Designing a minibinder against a PucR family regulator

The target, a PucR family transcriptional regulator from an Actinomycetales bacterium, or possibly one domain of it: MTFEDLPKNFITLPITTPGLAPDLVDLFFRETDRAADSLLLIPAGEDGIVPRDVGPIVIGGVDWRCPDPERERTLRHLAQLGIPKAIVAFGSERWIAPHVLRRWRDTAATQFTAGGTEVVGVFVANMSEVVDISVGPIPVLRAA

The starting binder, 92 residues long: MKKKLFYITKYQTSNPKILRALVEFLLDEALKENDIEEVRIKFRALDPKAKEEDIEELKKLRDEIKEKYKDKFKEFEDRGVKVSVIVVDEED

The site centers on target strand I57 to G60, which pairs with the binder's first strand. Nearby, target R73, T74 and H77 face the binder's first helix, while target I11, F28 and P56 form a nonpolar patch under a binder loop. Every structure and outcome here reflects how a predictive model sees the interface, and none is a laboratory measurement. Residues belong to the binder unless marked as the target's.

1. What does T9I do in the first strand? It brings a predicted gain and becomes the running best. Both residues pair backbones with target V58 and rest against it, but isoleucine is plausibly the better nonpolar partner for valine. K42 loses its salt bridge to target D33.

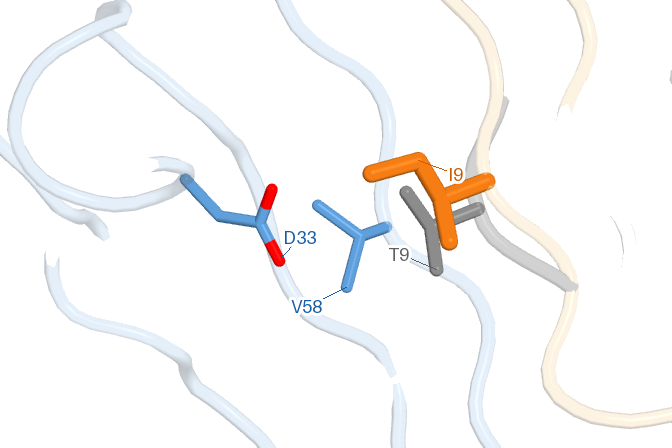
T9I near target D33 and V58, with the old side chain gray, the new one orange and target residues blue. In every panel, a dashed line is a polar contact in that particular model; the text goes by what most predictions agree on, which may be fewer bonds.

2. How does Y7T/L26W fare? The calculation disfavors it. T7 keeps the backbone pairing with target G60 but lacks tyrosine's hydrogen bonds to target D33 and S38 and its packing against target A36. In the first helix, W26 keeps target I59 and adds target T74. The lost tyrosine contacts may be responsible, though neither mutation is isolated.

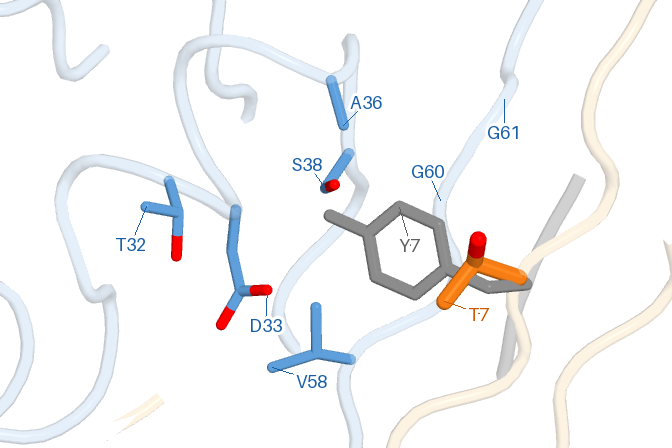
Y7T with target D33, A36, S38 and G60.

3. What about L46V, in a loop? The predicted loss is large. Leucine lies against target I11, F28, R52 and P56, whereas with valine the binder cannot be placed reliably. The shorter side chain may fail to reach this patch.

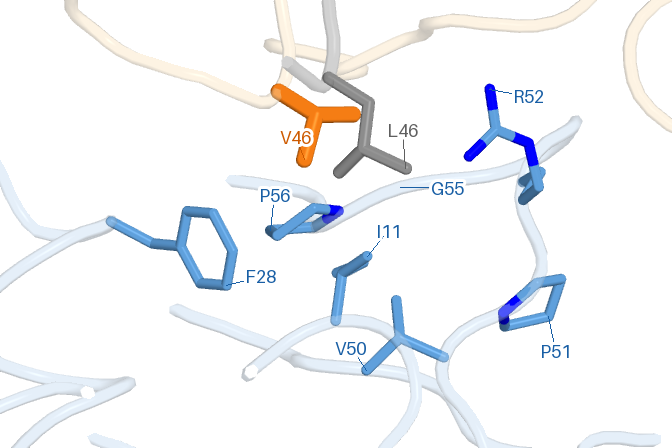
L46V with target I11, F28, R52 and P56.

4. What follows from Y11L in the first strand? It is predicted to be strongly deleterious, leaving the binding arrangement uncertain. Tyrosine covers target F28 and P56 and hydrogen bonds to the target F28 backbone. Leucine has neither ring nor hydroxyl, which probably matters here.

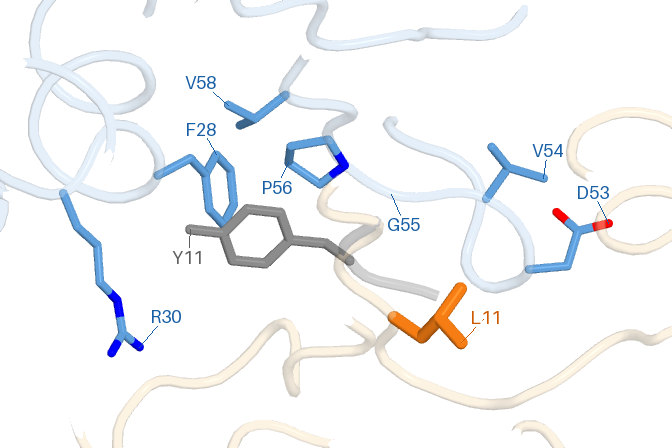
Y11L with target F28 and P56.

5. And I8S, on the same strand? It is heavily disfavored, and no dependable complex emerges. I8 only grazes target V58, so its contacts do not explain this. Perhaps isoleucine supports the strand or the binder's core.

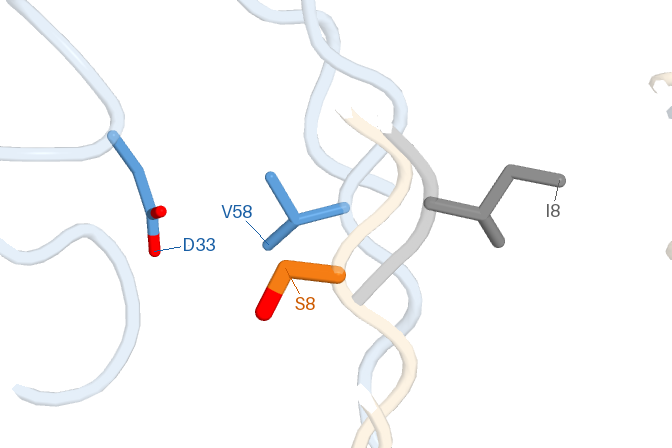
I8S with target D33 and V58.

6. How does the loop respond to L46F? The result is a predicted loss. The ring keeps leucine's partners and adds target V50 and G55, but Y7 loses its contacts with target A36, S38 and the D33 backbone. The extra bulk may disturb the neighboring strand, despite new backbone pairing there.

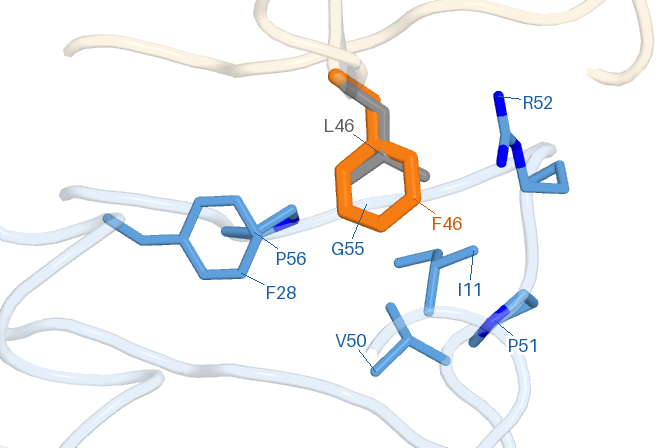
L46F with target I11, F28, V50, G55 and P56.

7. What happens with A21S/L22S/L46F? The combination is predicted to be deleterious, so T9I alone remains the running best. In the helix, position 21 still skims target H77 and L81, while S22 gives up leucine's packing against target I57. F46 occupies the nonpolar patch, and both Y7 and Y11 lose hydrogen bonds, a possible source of the loss.

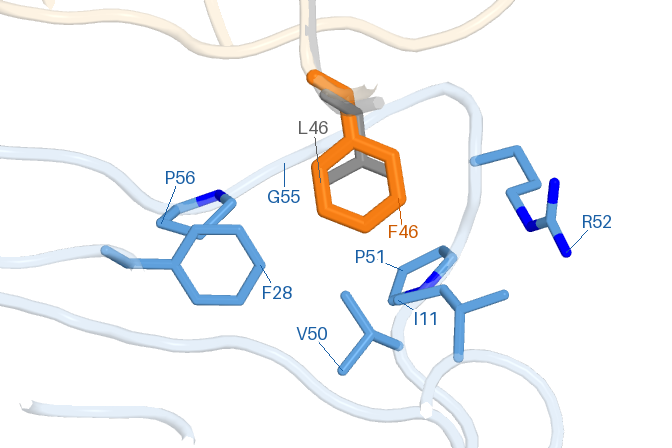
L46F with target I11, F28, V50 and P56.

8. Where does S14T/A21S lead? To a predicted gain, and both mutations carry forward. Loop residue 14 trades a backbone-to-backbone bond with target D53 for a side-chain hydrogen bond, and S21 hydrogen bonds to target H77, which alanine hardly reached. Either hydroxyl could be helping. The binder's N-terminal end also engages target G60 and G61, while Y7 sheds some contacts.

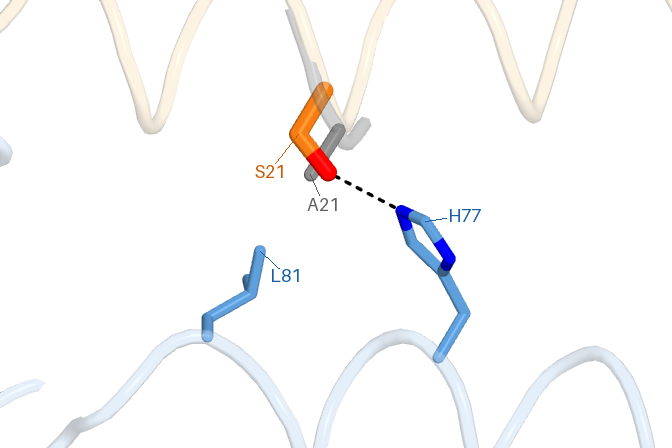
A21S with target H77 and L81.

9. What does K10Q/Q12S/L46F bring? It is favored by the calculation and becomes the running best. Formerly glancing contacts at positions 10 and 12 become hydrogen bonds to the target G55 backbone, and F46 adds target V50, G55 and P56. The binder shifts, releasing its N-terminal contacts and restoring Y7's bonds to target D33 and S38. Phenylalanine may fit better in this setting, but no single mutation can take the credit.

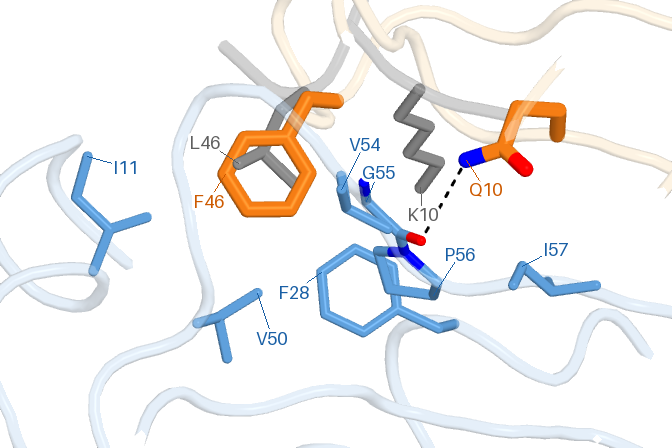
L46F and K10Q with target F28, V50, G55 and P56.

10. How is F6P received in the first strand? It gives a predicted loss. Phenylalanine rests on target I59, while proline only brushes target G61. Proline also lacks a backbone NH and suits strands poorly, so both packing and geometry may suffer.

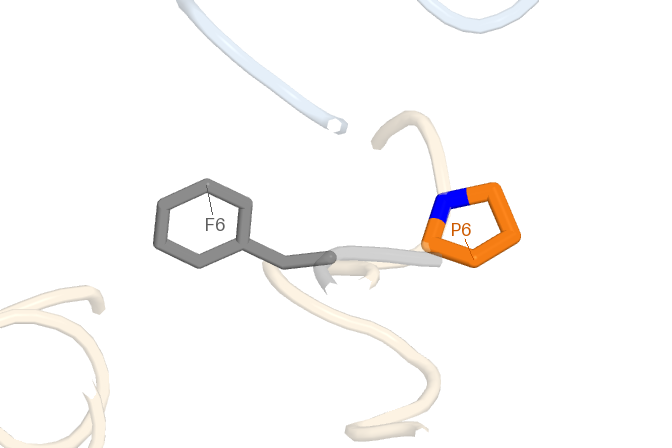
F6P, with the old binder laid onto the new pose and no target residue close enough to draw.

11. What comes of F25L/D47T/P48I? The calculation strongly disfavors it. Helix residue 25 keeps target H77 but loses target T74. In the loop, T47 forfeits aspartate's salt bridge to target K8, and position 48 moves from target L27 to target F10. I9 and Y11 lose packing too, so this round offers several possible causes.

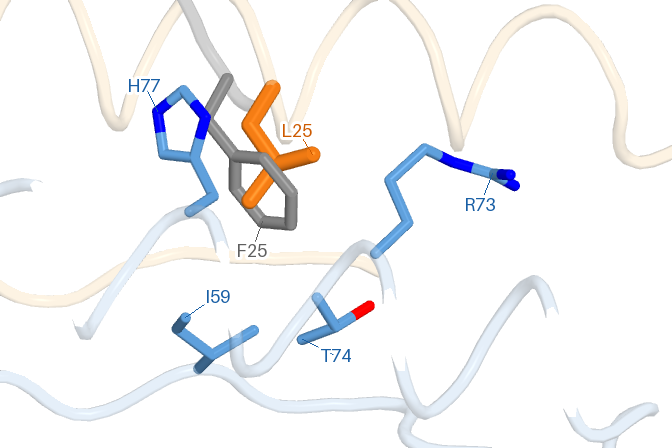
F25L with target I59, R73, T74 and H77.

12. What does F25Q do alone? It produces a large predicted loss. Glutamine hydrogen bonds to target H77 but abandons target T74, and S21 loses its own bonds to that histidine. Leucine also lost target T74, suggesting that a broad ring is needed to span this helix surface.

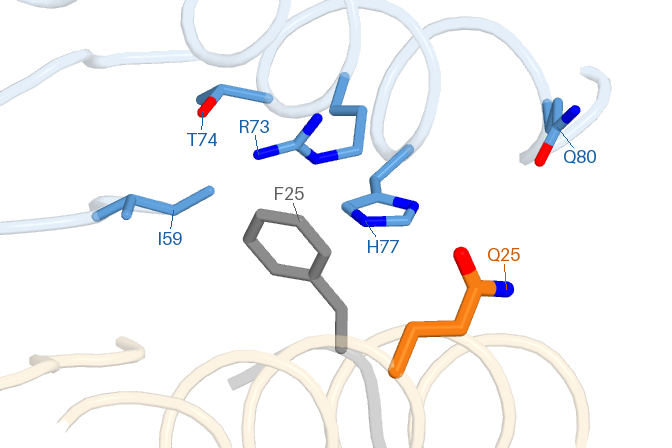
F25Q with target T74, H77 and Q80.

13. How does the charge reversal E33K turn out? It is predicted to be neutral and is not kept. A like-charge approach to target E70 becomes a salt bridge. That sounds attractive, but water may screen charges at this loop position, leaving little net benefit.

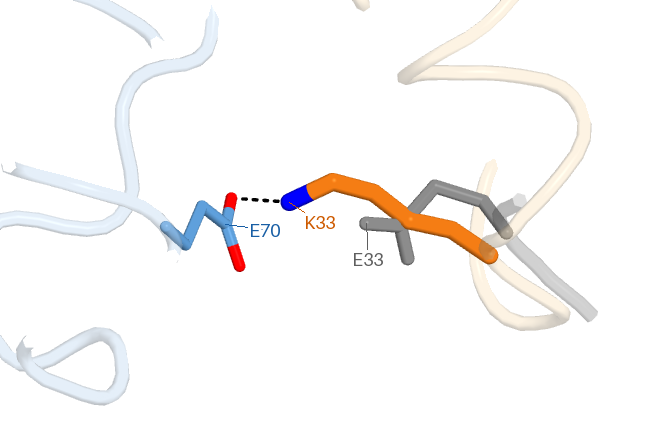
E33K with target E70.

14. What of E91D, near the binder's C terminus? It is predicted to be deleterious. Neither acid holds a lasting contact with the target, so there is no direct explanation. Elsewhere, Y7 loses its hydrogen bond to target D33 and the helix's contacts rearrange.

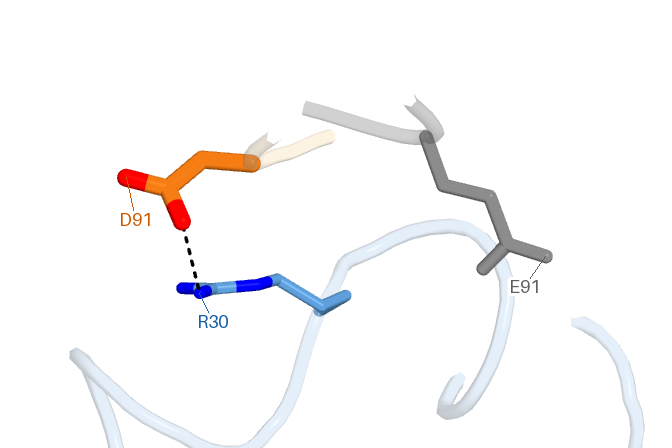
E91D with target R30, the old binder laid onto the new pose.

15. How does R44Y fare in the second strand? The calculation disfavors it. Tyrosine still leans on target R30 and removes a like-charge pairing, but it cannot replace arginine's salt bridge to target D33. That bridge may outweigh the repulsion.

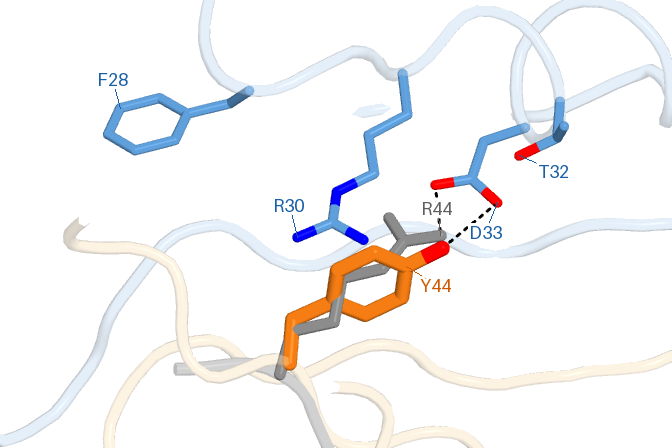
R44Y with target R30 and D33.

16. What does L22S do by itself? It is predicted to be beneficial and joins the running best. Serine surrenders leucine's packing against target I57 and L81, so the local contacts do not explain the gain. F25 now reaches target I59 and F46 reaches target R52, hinting that the binder settles differently. Round 7 included this mutation among different neighbors, which may account for the contrast.

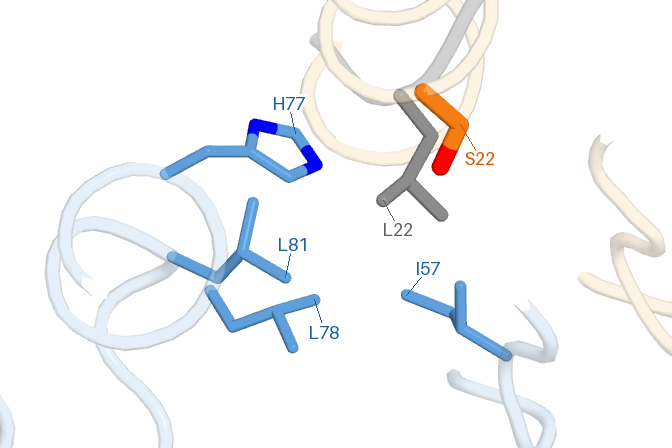
L22S with target I57, H77, L78 and L81.

17. What is the effect of L5M/Y7D in the first strand? A large predicted loss follows. Position 5 stays at the fringe, near target G61. D7 retains backbone pairing with target G60 but loses tyrosine's side-chain contacts and puts an acid near target D33. Position 7 is the likelier cause, as in round 2, though again it is not isolated.

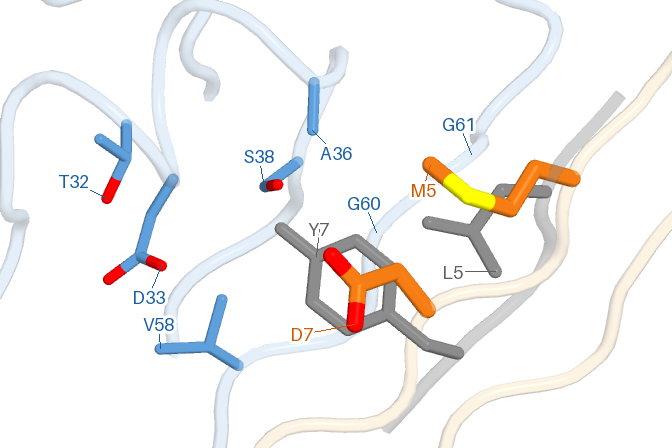
Y7D and L5M with target D33, A36, S38, G60 and G61.

The overall best design comes from round 16 and carries T9I/K10Q/Q12S/S14T/A21S/L22S/L46F. The calculation favors it over the start by a wide margin, and its interface is predicted with confidence.

Its sequence: MKKKLFYIIQYSTTNPKILRSSVEFLLDEALKENDIEEVRIKFRAFDPKAKEEDIEELKKLRDEIKEKYKDKFKEFEDRGVKVSVIVVDEED

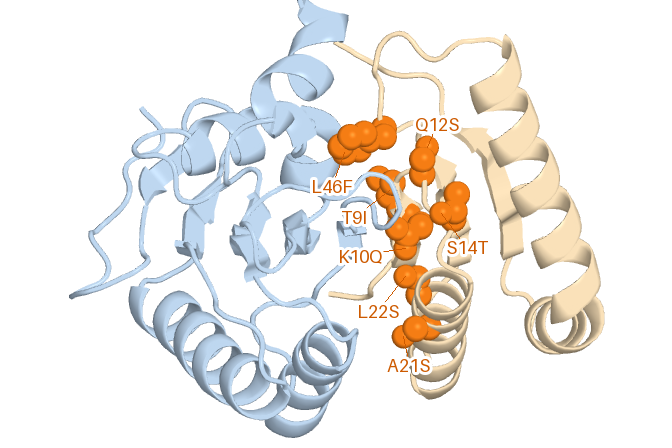
The whole final complex, with the target pale blue, the binder pale orange and side chains that differ from the start as orange spheres.

So what does this target want? The predictions favor a binder strand paired along target P56 to G60, with nonpolar F6, I8 and I9 and with tyrosines at 7 and 11 that both pack and hydrogen bond. They also favor a ring at 25 against target I59, T74 and H77, arginine at 44 for target D33, and a large nonpolar residue at 46 over target F28, either leucine or phenylalanine depending on context. Uncharged polar residues at 10, 12, 14 and 21 are favored in combinations, and serine at 22 once those are present.

The predictions argue against proline at 6, serine at 8, valine at 46 and removing the rings at 11, 25 and probably 7. An added contact or salt bridge does not by itself ensure a predicted gain, so each mutation has to be judged across the whole interface.